Biochemist: A phenylalanine midway along the helical site meets both helices of our minibinder. What is the target?

Structural biologist: A methyl-accepting transducer domain-containing protein from a Piscirickettsiaceae bacterium. All structures and binding changes here are computed predictions, not measurements.

Biochemist: The target sequence is MFFKKETDPIIAKLENEVERLNQENRVLNEKLGVQSRLVVDGASNLDDVADGILLSKGIFENMLPFSNFIGEVQASMLDVSESLQKEKYKMVRAAEVSTVSQQSMTDIAHALTGIAEDTVSASTTVDGLSKRADEIGGIIGLIKNISNQTNLLALNAAI

The 78-residue binder starts as GFKKGVKQIGKAMIEAIESNIKFLARIISLLEELIELLEDDDDDDDEEDIEKLKKALKSLKAQLAKAKSLLKSIKAAV

Predicted starting complex, target first:
């Protein structure tokens, strides 16, 4: 019973952490959607847009590293899930050695199947974040166009 | 307004990274415990599979360090 006793708490903790990540990524996805709509709605005010240009540059420069980081996490979670599934199958084949060890590995495999499913859900949230980053990029382009128009208007007024 | 909306997007990115830091740290700790239990089980023929878990653990630790660096960069921008 040593193996099952010690691995059962680990599986439960893994399940909890994946569920918490999924919940927070869902909340983030909703929040980014709301914030993207607020940014679009606010773009009609040239003074407000000008105030936001420097802030937008700083945030936009971090979008690619952010997206890359999330993608790396997803790939790592797939690698972990695959490795644990392989351990489960080896445990089933070696069952004659220890029934207790087989049960522990089966319990871990069940928990990590749930984690793998939640990892797929997290990947969907990451894709949503990437799409919102593209929306921000479009807004940055609009800001640059407005800034160029403002500069042209100021130049013409000086003539 | 636009500036407020852009600032709130930056804050949402910060919250996402802080969440991923917690998740990564937790999974790293759990994987360390699991690897120790698998090594204590005295199964010599599983060494390659345990090594794959160790490689994944090393990758997760690198990702945790990247997450902390990215968090600092985004906080400076907001």
């Amino acid at each position: 019973m040593f193996f099952k006793k010690e691995t059962d708490p680990i599986i439960a903790k893994l399940e909890n952490e994946v569920e918490r990540l999924n919940q927070e990524n869902r909340v983030l996805n909703e929040k980014l959607g709301v914030q993207s709509r607020l940014v679009v709605d606010g773009a009609s005010n040239l003074d407000d847009v000008a105030d936001g240009i420097l802030l937008s540059k700083g945030i936009f420069e971090n979008m690619l590293p952010f997206s890359n980081f999330i993608g790396e996490v997803q790939a790592s979670m797939l690698d972990v899930s695959e490795s644990l599934q392989k351990e489960k199958y080896k445990m089933v084949r070696a069952a004659e050695v220890s029934t207790v060890s087989q049960q522990s590995m089966t319990d871990i495999a069940h928990a990590l199947t749930g984690i793998a499913e939640d990892t797929v859900s997290a990947s969907t949230t990451v894709d949503g974040l990437s799409k919102r980053a593209d929306e921000i990029g479009g807004i940055i382009g609009l800001i640059k166009n407005i800034s160029n128009q403002t500069n042209l208007l100021a130049l013409n007024a000086a003539i | 307004g636009f500036k407020k909306g852009v600032k709130q997007i930056g804050k949402a990115m910060i919250e996402a990274i802080e969440s991923n830091i917690k998740f990564l740290a937790r999974i790293i700790s759990l994987l360390e415990e699991l690897i120790e239990l698998l090594e204590d089980d005295d199964d010599d023929d599983d060494e390659e599979d345990i090594e794959k878990l160790k490689k994944a653990l090393k990758s997760l630790k690198a990702q945790l360090a990247k997450a902390k660096s990215l968090l600092k960069s985004i906080k400076a921008a907001v």

That phenylalanine is target F66. What about N20→T/L37→Y in the binder's first helix?

Structural biologist: N20 rests against target F69, and L37 against target E6. The pair is a predicted loss. No reliable pose emerges, so neither replacement can be singled out. The start remains the working design.

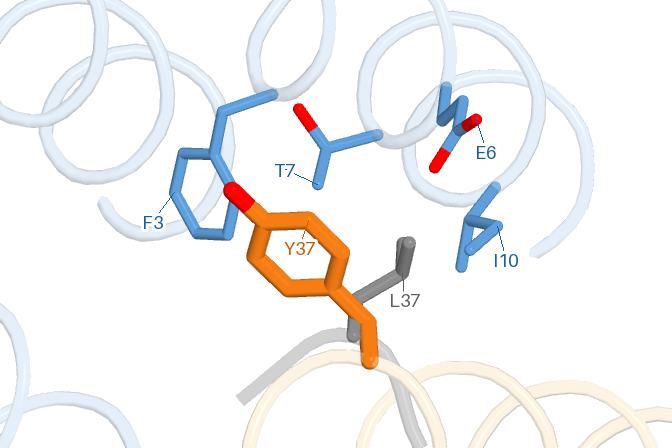
L37→Y overlaid on the earlier pose near target E6, T7 and I10, with the old side chain gray, the new orange and target residues blue. Dashes in these pictures mark polar contacts in a single prediction; the text goes by what most predictions agree on, which may be fewer bonds.

Biochemist: And R26→S?

Structural biologist: Binder R26 forms a salt bridge with target E17. Replacing it is predicted to be tolerated. Serine hardly reaches E17, suggesting the bridge adds little. With no clear gain, R26 stays.

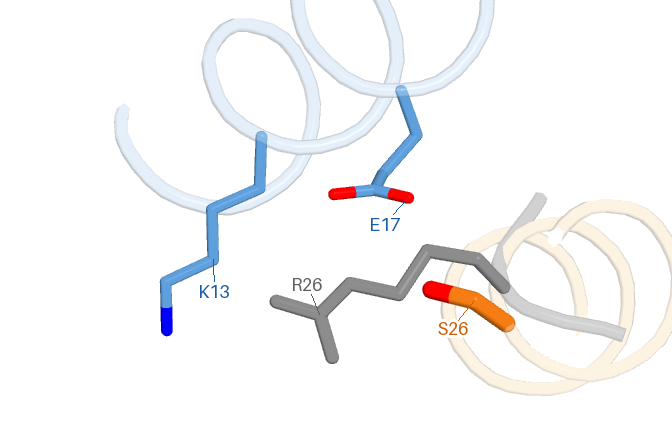
R26→S beside target K13 and E17.

Biochemist: What happens with F2→N/N20→F?

Structural biologist: Binder F2 nestles among target V39, A43, V49 and G52, while N20 touches target F69. The predicted loss is large, and the design is dropped. Its pose is uncertain. Asparagine may suit that nonpolar pocket poorly, but the phenylalanine at 20 could also contribute.

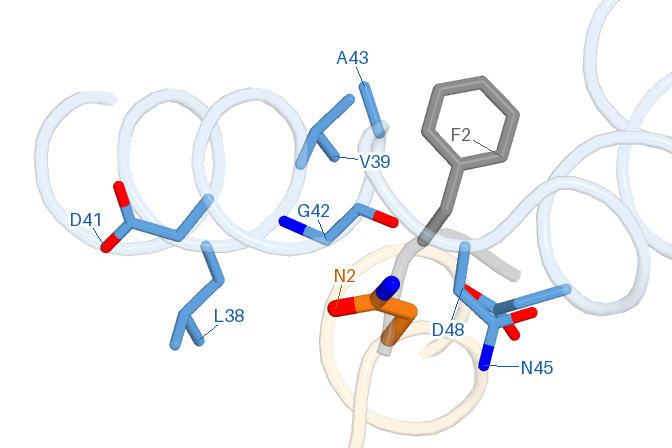
F2→N overlaid on the earlier pose near target V39, A43 and D48.

Biochemist: How does L38→E fare?

Structural biologist: Binder L38 has no consistent target contact. The replacement is predicted to be damaging. The glutamate lies near target E87, so repulsion is a plausible cause. L38 stays.

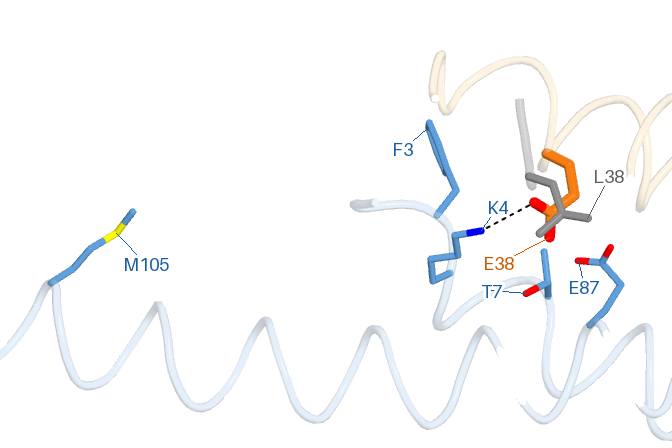
L38→E near target K4, T7 and E87.

Biochemist: And A12→I?

Structural biologist: Binder A12 touches target L32. This is a predicted gain and becomes the working design. Isoleucine contacts target K31 and Q35 as well as L32, probably filling space that alanine leaves open.

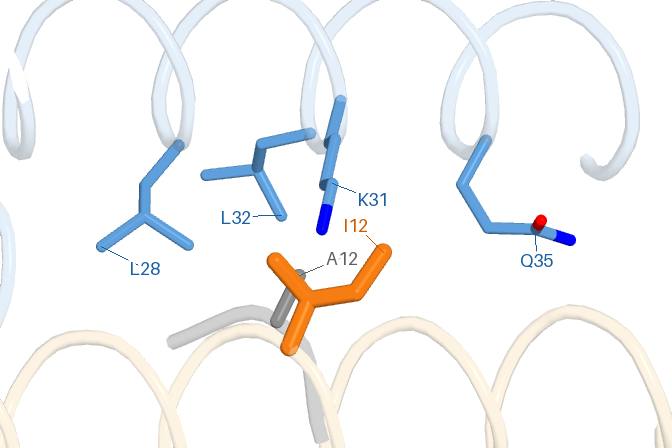
A12→I among target L28, K31, L32 and Q35.

Biochemist: What about I74→V, in the second helix?

Structural biologist: Binder I74 leans on target N62. Predicted binding is about unchanged. Valine keeps the contact, so the extra carbon seems dispensable. The working design stands.

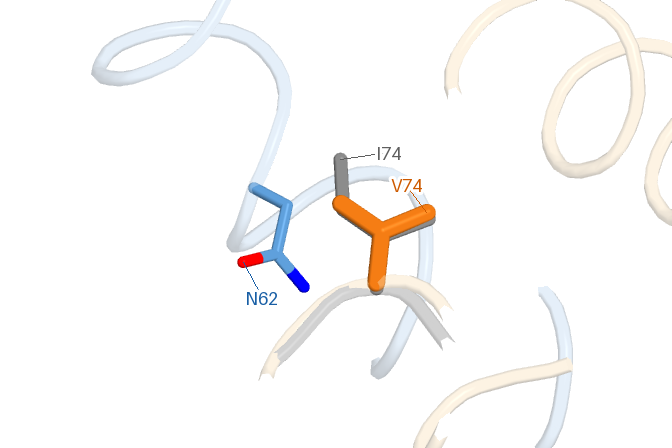
I74→V beside target N62.

Biochemist: What does K7→R/K52→N do?

Structural biologist: Binder K7 lies against target L55, and binder K52 is near the similarly charged target K86. The pair is predicted to be advantageous, and both join the working design. Arginine retains the L55 contact, while asparagine has no lasting target partner. Relief of repulsion could explain the gain, though neither replacement is tested alone.

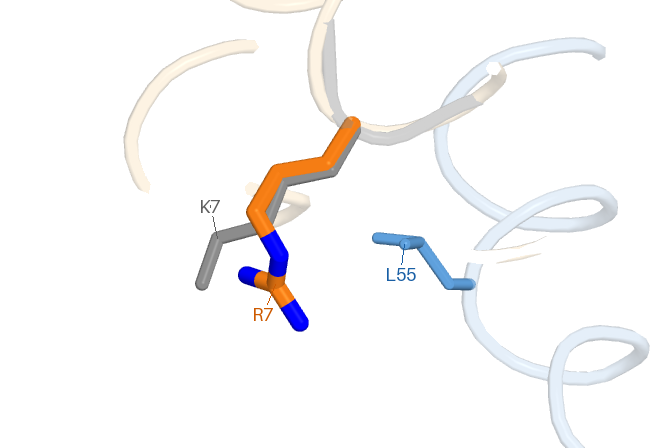
K7→R beside target L55.

Biochemist: And M13→W?

Structural biologist: Binder M13 fits against target N62, M63 and F66. The result is a large predicted loss, so methionine stays. Tryptophan touches target L32, M63 and F66 but misses N62, and binder A16 loses target L28. The rigid ring probably disturbs a fit that flexible methionine manages.

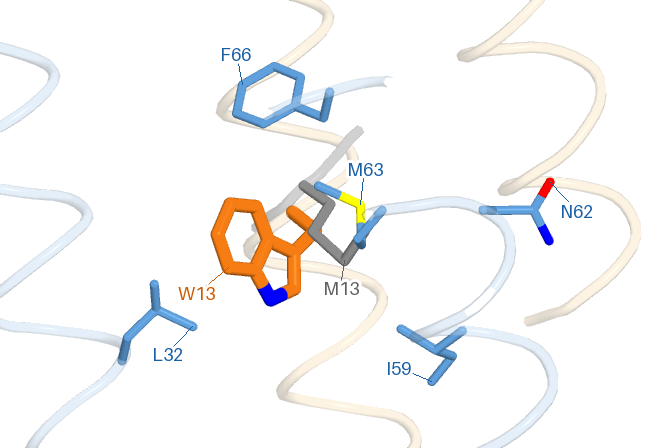
M13→W among target L32, N62, M63 and F66.

Biochemist: How about I27→Y/A67→G?

Structural biologist: Binder I27 contacts target L14, E17, V18 and M77, and A67 touches target F69. The design is predicted to be damaging and is set aside. Tyrosine keeps only L14 and adds target V80, while glycine scarcely meets F69. Poorer packing at either position, or glycine's tendency to loosen helices, could be responsible.

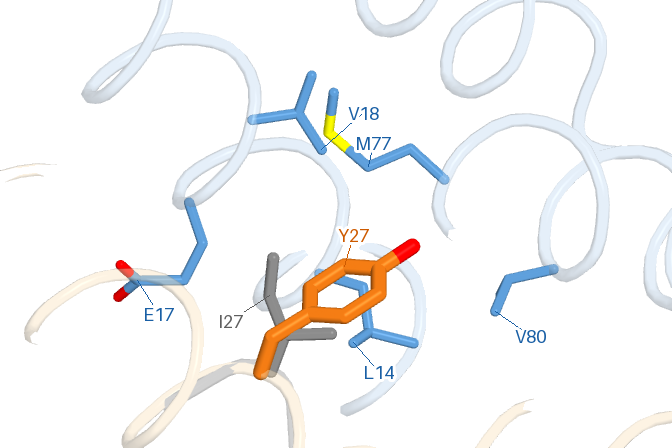
I27→Y near target L14, V18, M77 and V80, with the old binder overlaid on the new pose.

Biochemist: And A16→Y/I17→V?

Structural biologist: Both binder residues touch target F66, and A16 also meets target L28. Together the replacements bring a large predicted loss and are discarded. Tyrosine leaves F66, contacting target N25 and L28 and hydrogen bonding to N29, while valine retains F66. Crowding at 16 seems likely, although valine may share the blame.

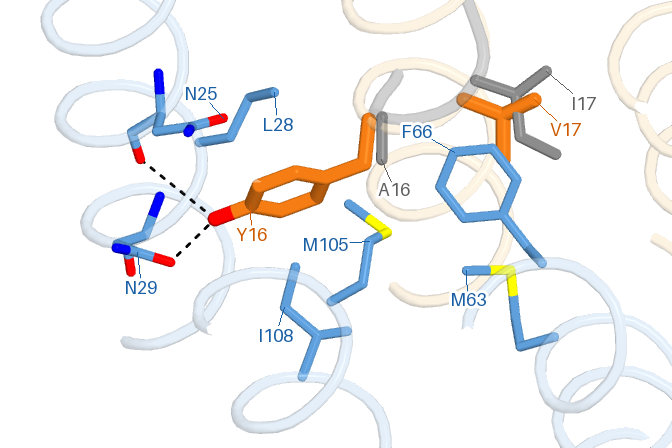
A16→Y/I17→V near target N25, L28, N29 and F66, with the old binder overlaid on the new pose.

Biochemist: What comes of F2→A/L53→T?

Structural biologist: Binder F2 now contacts target D48 and S56 along with its nonpolar pocket, and L53 rests on target S83. The outcome is a predicted loss, so neither is kept. Alanine touches only D48, and threonine makes no regular contact. Both give up packing, which probably accounts for the result.

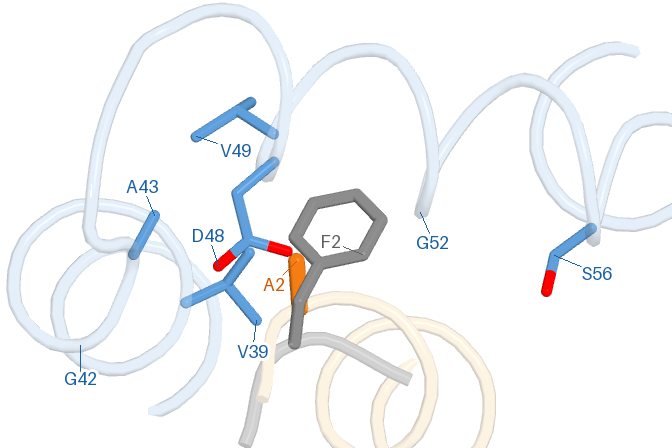
F2→A near target V39, A43, D48, V49 and G52.

Biochemist: And F23→A/I74→S?

Structural biologist: Binder F23 spans target E17, R20, L21 and E24, while I74 touches target N62. The pair is predicted to be tolerated, but is not adopted. Alanine keeps only L21, and serine just grazes N62. Those contacts may matter little, or new ones from binder A77 and V78 to target I59 may compensate.

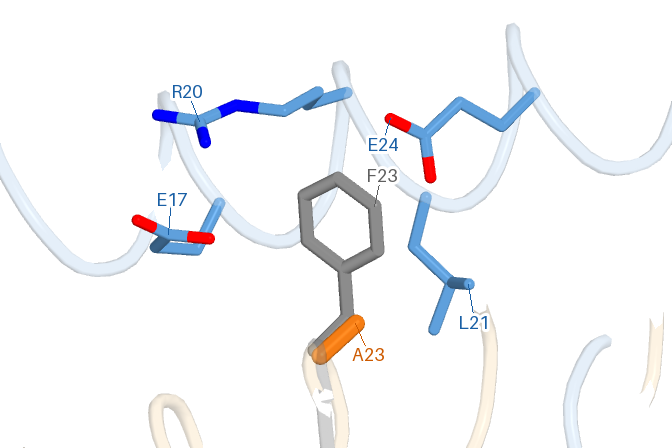
F23→A beside target E17, R20, L21 and E24.

Biochemist: What about Q8→F/M13→A?

Structural biologist: Binder Q8 lies on target Q35, and M13 against target N62, M63 and F66. This is predicted to be very damaging and goes no further. There is no trustworthy pose. Alanine might leave a gap at 13, but its effect cannot be separated from the replacement at 8.

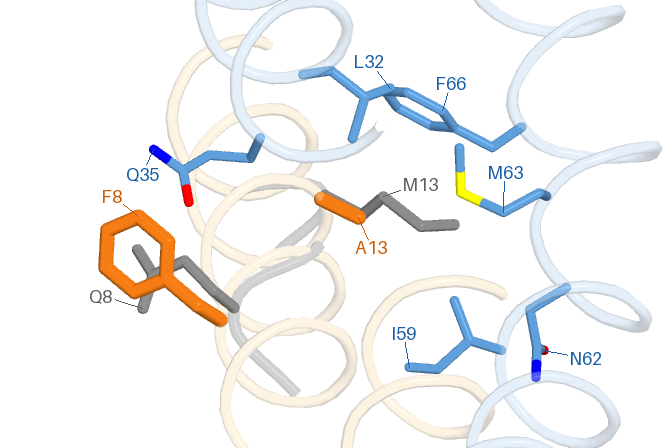
Q8→F/M13→A near target Q35, N62, M63 and F66.

Biochemist: How does F2→L do?

Structural biologist: Binder F2 occupies the pocket around target V39, A43 and V49. Leucine gives a predicted loss and is not retained. It contacts only target G52, suggesting that the pocket needs an aromatic ring's reach as well as a nonpolar surface.

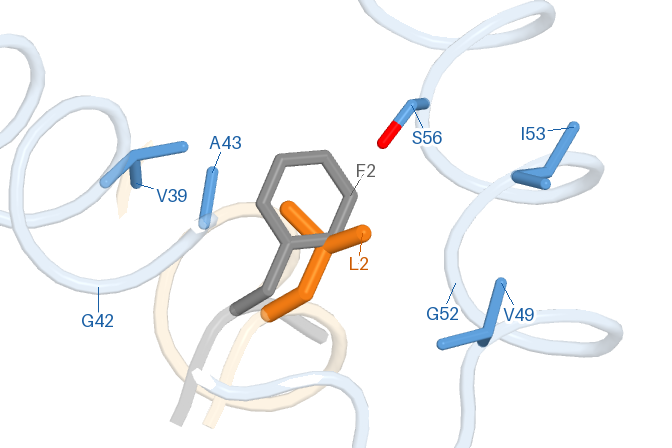
F2→L near target V39, V49, G52 and S56.

Biochemist: And Q63→V/L70→F?

Structural biologist: Binder Q63 hydrogen bonds to target S76 and the E72 backbone, while L70 sits against target P65, F66 and F69. The pair is predicted to be damaging, leaving the working design unchanged. Phenylalanine adds target N62, but binder S73 loses its hydrogen bond there. Valine touches F69 and cannot make glutamine's hydrogen bonds. The missing polar contacts may outweigh the added packing.

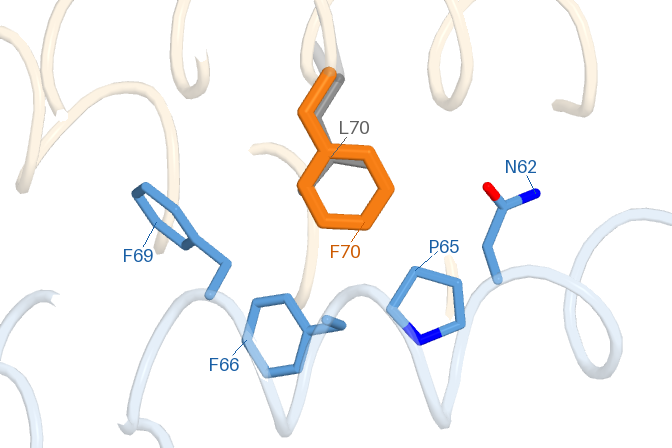
L70→F beside target N62, P65, F66 and F69.

Biochemist: What happens with F2→Y/A16→S?

Structural biologist: Binder F2 fills its pocket, with a backbone hydrogen bond to target D48, and A16 touches target L28 and F66. This is a predicted gain, and both enter the working design. Tyrosine preserves the packing and hydrogen bonds to target S56, though the backbone bond is gone. Serine keeps alanine's contacts. The new bond may help, but the credit belongs to the pair.

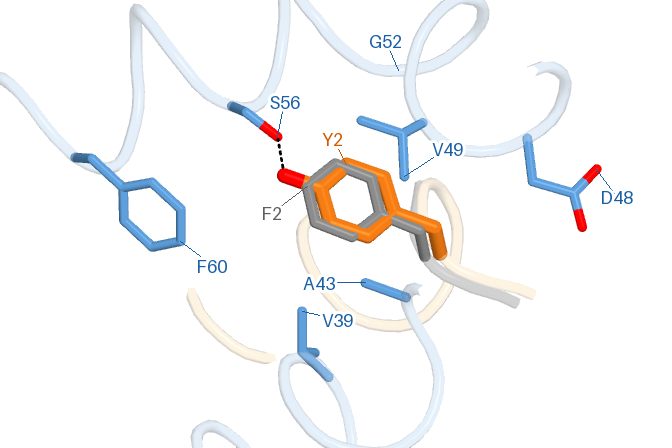
F2→Y among target V39, A43, V49, G52 and S56.

Biochemist: And D46→Q?

Structural biologist: Binder D46 forms a salt bridge with target K90 but sits near target E87. The replacement is predicted to be neutral, so D46 stays. Glutamine only brushes target K4, E87 and K90. Losing an attraction and a repulsion together may cancel out.

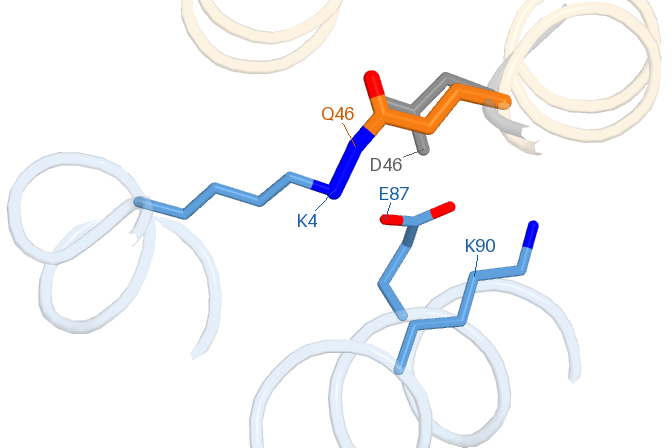
D46→Q near target K4, E87 and K90.

Biochemist: Which design is best overall?

Structural biologist: The one carrying F2→Y/K7→R/A12→I/A16→S/K52→N, with a large predicted gain over the start and a confidently modelled interface. Its sequence is GYKKGVRQIGKIMIESIESNIKFLARIISLLEELIELLEDDDDDDDEEDIENLKKALKSLKAQLAKAKSLLKSIKAAV

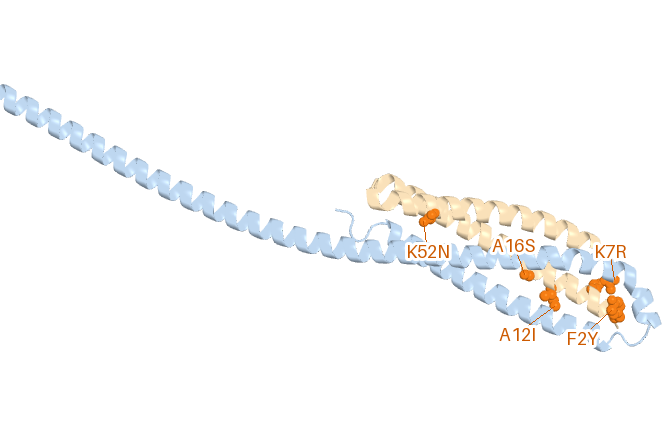
The final complex, with the target pale blue, the binder pale orange and side chains that differ from the start as orange spheres.

Biochemist: So what does this target want from a binder?

Structural biologist: The predictions favor an aromatic ring at binder position 2, in the pocket by target V39 and V49, isoleucine at 12 against target L32, and methionine at 13 beside target M63 and F66. Less certainly, because the replacements come in pairs, they favor a small residue at 16, isoleucine at 27, and hydrogen-bonding glutamine at 63 with leucine at 70. Binder positions 23, 26, 46 and 74 appear forgiving. They argue against leucine or smaller side chains at 2, tryptophan at 13, a negative charge at 38 near target E87, and possibly a positive one at 52 near target K86.